# A nanobody at the surface of toxin YoeB

The target is toxin YoeB from the Patescibacteria group, possibly a single domain of the protein. The binder is a nanobody (VHH).

Target sequence: MELRFTTSFEAEHKKITRGNDPLKRKIKKQLRLLLANINHPSLRLHKLASGLFWSISIDKSVRALIIIEKEWIYVYHIGKHEDVY

Starting nanobody: EVQLLESGGGEVQPGGSLRLSCAASGFTVSSYIMSWYRQAPGKQREWVSTIFPNGRLHYAESVKGRFTISRDNAKNTLYLQMSSLRAEDTAVYYCARLDPILLGGLPDVEIVWGQGTLVTVKP

Here is the predicted structure of the unmutated complex.
């Protein structure tokens, strides 16, 4: 099982982790966990209505979209929850 | 205005082949995530195949080795080549454009649907 990353994810990752080393480390940790145990509770894995994309939790405010295939997990999209305060 | 128009559906014998077409307007097919879905009678719509802007392909396990997604950028058209068709492939097939979005900051996907084309694999 391997991770693959899109250019879209790489650009988003760079943007949201700029000046935020704790988030960068947390993303790395969650992606390692994804490869080791996709059903780990901290990932809070769930399938989106598309039937193609799944969502995983990075932390309380950050999630990533992935595609799960037999031999690869493709990481397509990452975003931070917007606070309305 | 974005439109997706499927064609090429019909009746076919088991083991047969069909090519579905999806003519797109209002956007450039090669710049978007494009997919095929299908919905058999009495069942939920299910994902079949996807092609990404960079050409990466994905297939549902049930169709791997039998179905091929492709596009013709000059004609702005998406295709699904189906072979070794089986009775369980009988469904309405939908072309779709998948748009990654941020909904309240959280990543999500919006889907633009075509009208559908019926494929019937005879018993």

Numbering is sequential along each chain, not by an antibody scheme. All structures and binding outcomes here are computed rather than measured.

The site has three parts. The nanobody's framework meets a target loop carrying S50 and L52, while CDR2 covers target I67, E69, Y74 and Y76. CDR3 crosses target L65 and H77 and hydrogen-bonds to the backbone of target K80 and E82.

## 1. L98I/P100I/L102W

In CDR3, L98 only grazes target L52 and F53, while P100 and L102 rest against target H77. The edits are predicted to be strongly beneficial, and this design becomes the parent sequence for further editing.

I98 contacts target S50 and F53, I100 spans target F53 and H77, and W102 reaches target E12 and H77. Fuller burial of the target's two rings probably helps, though no single edit can take the credit.

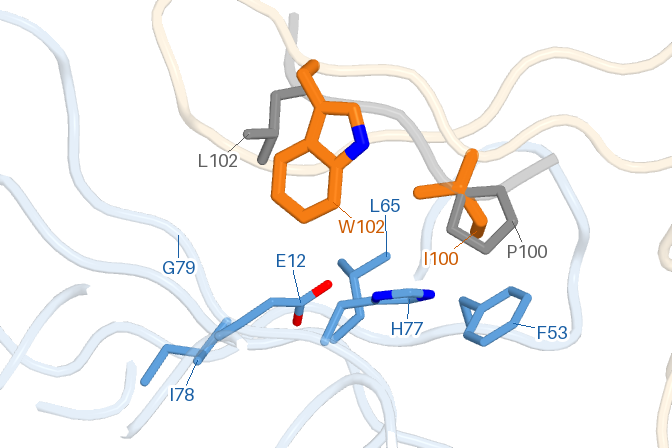
P100I and L102W near target E12, F53 and H77, with old side chains gray, new ones orange and target residues blue. Dashes in these pictures mark polar contacts in a single prediction; the text goes by what most predictions agree on, which may be fewer bonds.

## 2. T50Y/D108K/I111L

T50 in CDR2 touches target L52. In CDR3, D108 skims target L48 and L65, and I111 meets target S50. This design is a far poorer predicted binder and is dropped. It has no reliable pose, so crowding by the tyrosine is only a conjecture.

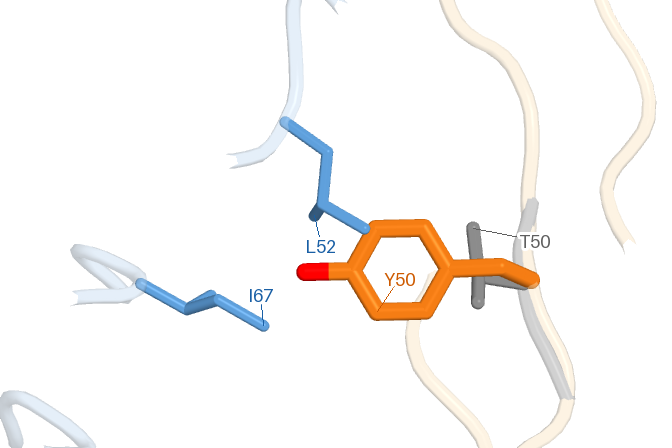
T50Y, overlaid on the parent's pose, beside target L52 and I67.

## 3. I111L

Here I111, which lies against target S50, changes alone. The edit is predicted to be beneficial and joins the parent sequence. L111 touches both A49 and S50 of the target, suggesting that its branching fits this loop better. The loss in design 2 therefore probably involves the other two edits.

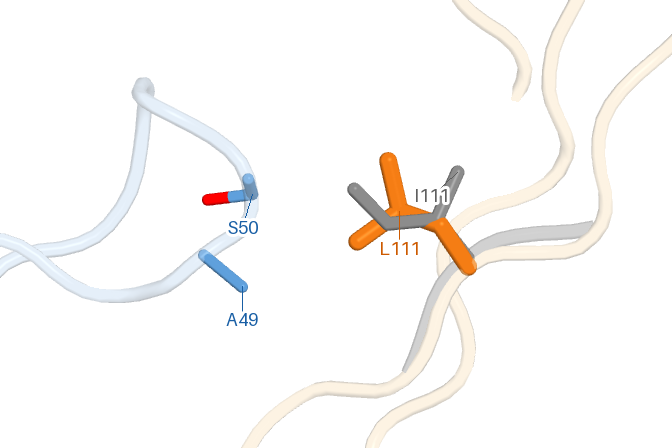
I111L beside target A49 and S50.

## 4. F52Y/D108M/L111S

F52 in CDR2 sits among target F53, I67 and Y76. D108 makes only glancing contact, and L111 covers target A49 and S50. Predicted binding falls sharply, so the parent sequence stays. No dependable pose emerges, although serine would plausibly give up the leucine's nonpolar packing.

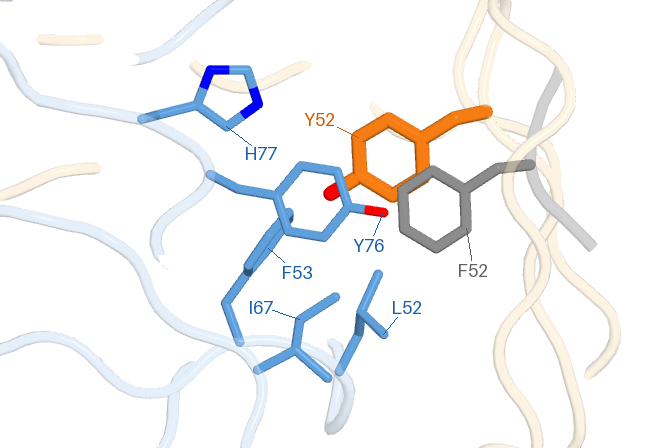
F52Y among target F53, I67 and Y76.

## 5. R56Y/I100V/G104I

R56 in CDR2 leans on target Y74, I100 contacts target F53 and H77, and G104 pairs backbone to backbone with target E82. The set is predicted to be strongly deleterious and is discarded.

Y56 retains target Y74, but the shorter V100 trades target F53 for L65. I104 loses the backbone bond and merely brushes target H81. Either loss could contribute.

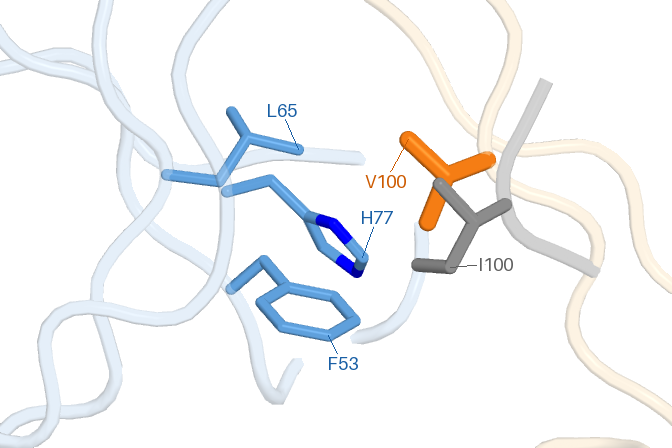
I100V near target F53, L65 and H77.

## 6. I33P/I98F/G104Q

I33 in CDR1 touches target F53, I98 meets target S50 and F53, and G104 bonds to target E82. A much poorer predicted binder results, and it is not kept.

Q104 preserves the backbone bond and adds a hydrogen bond to target H81, while F98 gains target L52. However, P33 loses steady contact, and binder V109 and L111 release target L48 and A49, respectively. Disturbed packing along that loop may outweigh the gains.

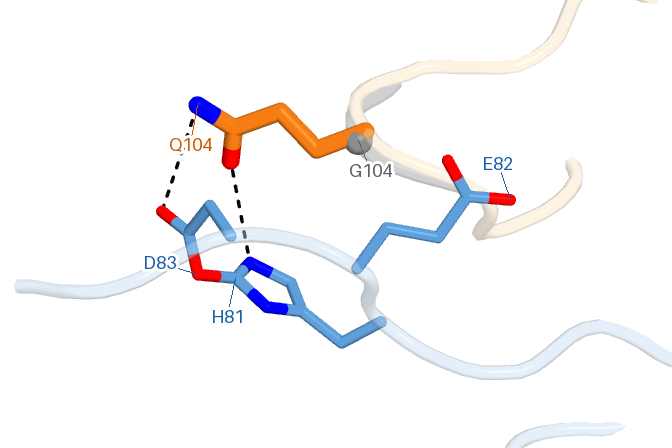
G104Q beside target H81 and E82.

## 7. F52M/R56Y/G105P

F52 contacts target F53, I67 and Y76, R56 meets target Y74, and G105 shares a backbone hydrogen bond with target K80. The edits are predicted to be deleterious, leaving the parent sequence unchanged.

M52 loses target I67, and Y56 keeps target Y74. P105, which lacks an amide hydrogen, bonds to target H81 instead of K80. Binder I98 and W102 also lose contacts, perhaps because proline reshapes CDR3.

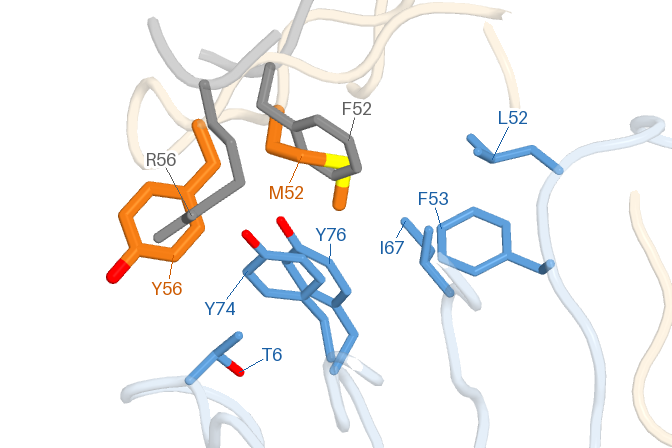
F52M and R56Y near target F53, I67, Y74 and Y76.

## 8. P107F/D108W/V109M

In CDR3, P107 rests on target L65, D108 hardly engages, and V109 contacts target L48, A49, S50 and F53. The design is rejected as a far poorer predicted binder. Its placement is uncertain, but three consecutive larger side chains may overfill the space.

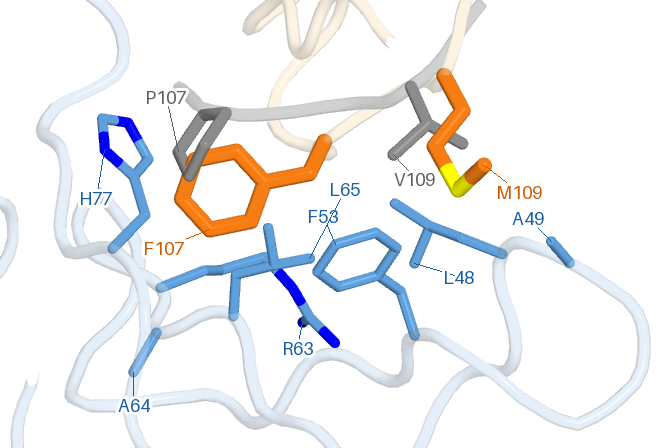
P107F and V109M near target L48, F53 and L65.

## 9. G104T/G105K/P107Y

G104 and G105 hold the target backbone at E82 and K80, and P107 meets target L65. Replacing all three is predicted to be highly deleterious, and none of the edits is retained. There is no trustworthy pose to inspect. The turn may depend on glycine's freedom and proline's constraint.

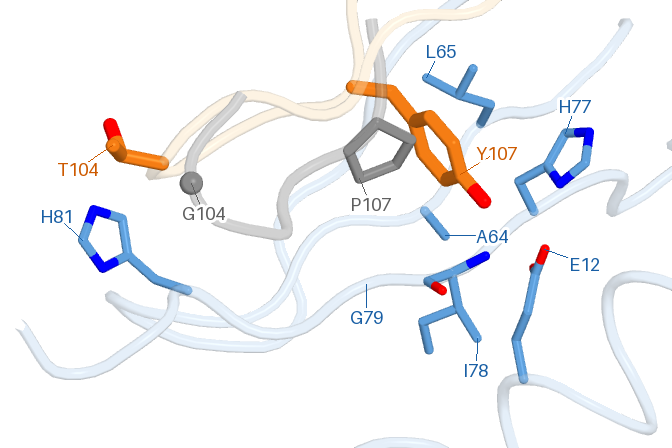
P107Y and G104T, overlaid on the parent's pose, near target L65, H77 and H81.

## 10. P107L

Only the proline against target L65 changes. Predicted binding is much poorer, so P107 stays.

L107 keeps target L65 and adds R63, yet binder I100 loses target F53, and binder H58 loses its hydrogen bond to target Y76. The compact, rigid proline seems to position other parts of the interface.

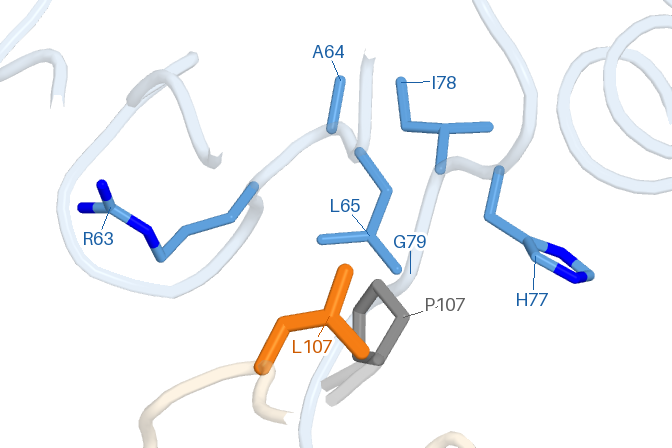
P107L among target R63, L65 and H77.

## 11. S31N/F52D/H58F

S31 in CDR1 has no lasting target contact, while F52 touches target F53, I67 and Y76. H58 in CDR2 lies against target I67, E69 and Y74 and hydrogen-bonds to target E69 and Y76. This design is a better predicted binder and becomes the parent sequence.

N31 remains unengaged, D52 hydrogen-bonds to target Y76, and F58 covers target I67, E69, Y74 and Y76. The CDR2 positions appear to exchange roles, with aspartate accepting the tyrosine's hydroxyl bond and phenylalanine supplying nonpolar surface. Their separate contributions are unknown.

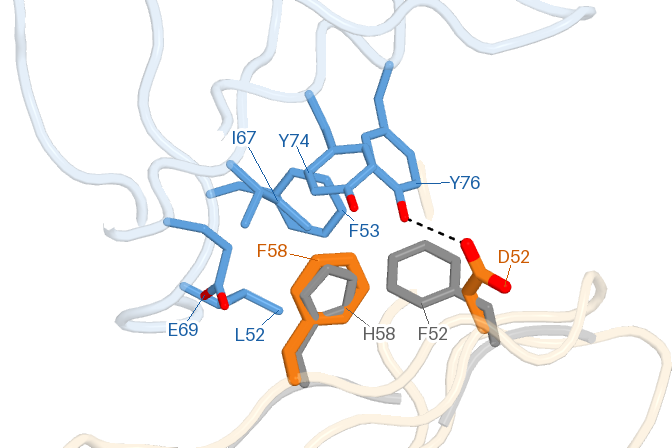
H58F and F52D near target I67, E69, Y74 and Y76.

## 12. R56G/G104R/D108H

R56 contacts target Y74, G104 bonds to target E82, and D108 grazes target L48 and L65. The combination is predicted to be strongly deleterious and is set aside.

The nanobody shifts. G56 and H108 have no steady partners, and the R104 backbone bonds to target H81 instead of E82. Losing anchors in both CDR2 and CDR3 may explain the movement.

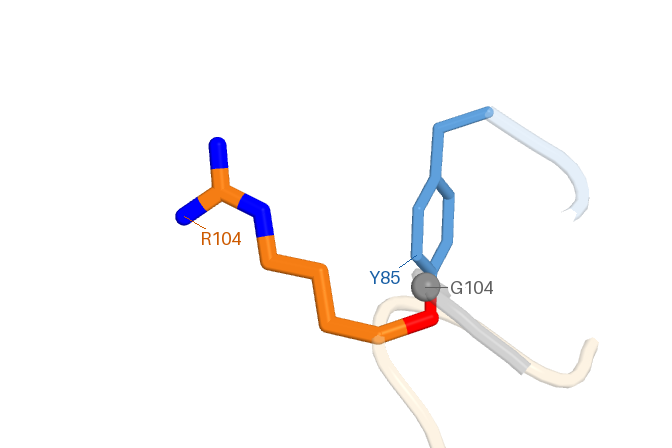
G104R near target Y85, with the parent overlaid on the new pose.

## 13. W102N

W102 lies against target E12, H77 and I78. This lone edit gives a far poorer predicted binder, so tryptophan remains.

N102 makes no stable contact, and binder G104 and G105 lose their backbone bonds to target E82 and K80. The broad indole probably both covers this patch and braces the neighboring turn.

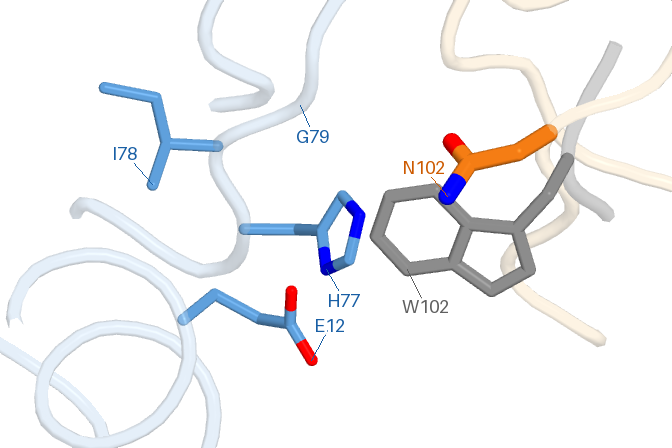
W102N beside target E12, H77 and I78.

## 14. D52K/W102H/G105W

D52 bonds to target Y76, W102 covers target E12, H77 and I78, and G105 pairs with target K80. Predicted binding drops steeply, and the parent sequence stands. No pose is credible enough to assign a cause, though design 13 makes the loss of W102 a suspect.

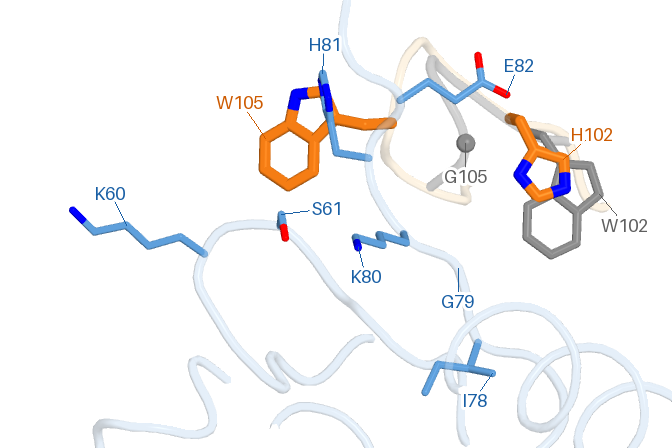
G105W and W102H, overlaid on the parent's pose, near target I78, K80 and E82.

## 15. F58N/I100Q/L106T

F58 covers the patch around target Y74, I100 spans target F53 and H77, and L106 in CDR3 meets target R63, K80 and H81. These edits are predicted to be severely deleterious and are dropped. The pose is unresolved, but three polar replacements plausibly weaken hydrophobic packing.

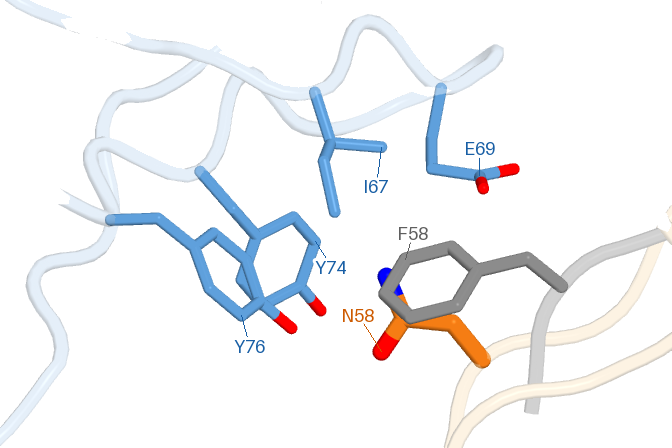
F58N near target I67, E69, Y74 and Y76.

## 16. D52G/G105L/L106I

D52 and G105 hydrogen-bond to target Y76 and K80, respectively, while L106 lies along target R63, K80 and H81. The design is a much poorer predicted binder and is not adopted. Without a reliable pose, a lost CDR2 bond and a strained CDR3 turn remain only possibilities.

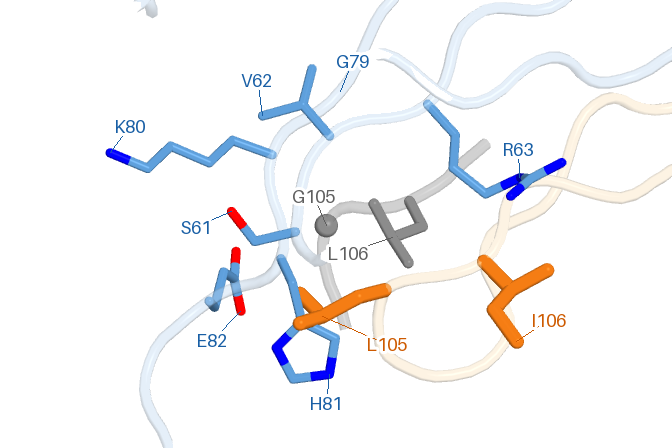
L106I and G105L, overlaid on the parent's pose, near target R63, K80 and H81.

## What the predictions favor

Design 11 is the best overall and a far better predicted binder than the start. It carries S31N/F52D/H58F/L98I/P100I/L102W/I111L. Its interface is modelled with confidence and also includes a salt bridge from framework K64 to target E69.

Final nanobody: EVQLLESGGGEVQPGGSLRLSCAASGFTVSNYIMSWYRQAPGKQREWVSTIDPNGRLFYAESVKGRFTISRDNAKNTLYLQMSSLRAEDTAVYYCARIDIIWLGGLPDVELVWGQGTLVTVKP

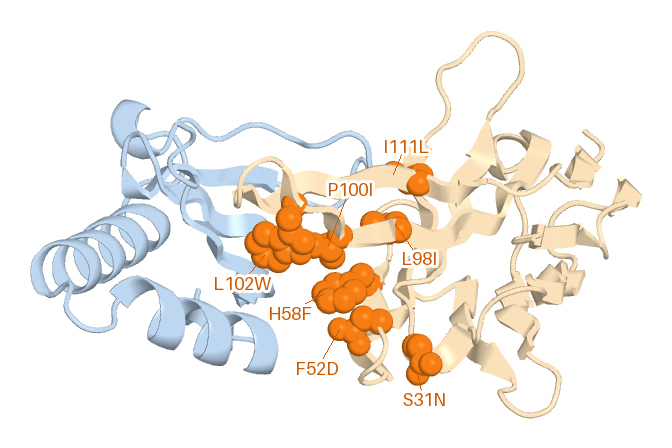
The final complex, with the target pale blue, the binder pale orange and side chains that differ from the start as orange spheres.

The predictions favor a largely nonpolar CDR3 with a well-defined turn. Single edits give the clearest evidence: tryptophan over asparagine at 102 beside target H77, proline over leucine at 107 against target L65, and leucine over isoleucine at 111 by target S50.

Grouped edits lend less direct support to isoleucines at 98 and 100 around target F53, glycines at 104 and 105 along the target backbone, and leucine at 106. In CDR2, they favor a hydrogen-bond acceptor at 52 for target Y76, together with a nonpolar aromatic ring at 58. Binder Y37, W47 and T50 continue to hold the target loop at S50 and L52.

The predictions argue against adding bulk to the CDR3 turn, making its hydrophobic anchors small and polar, or gaining a local contact at the expense of packing and hydrogen bonds elsewhere.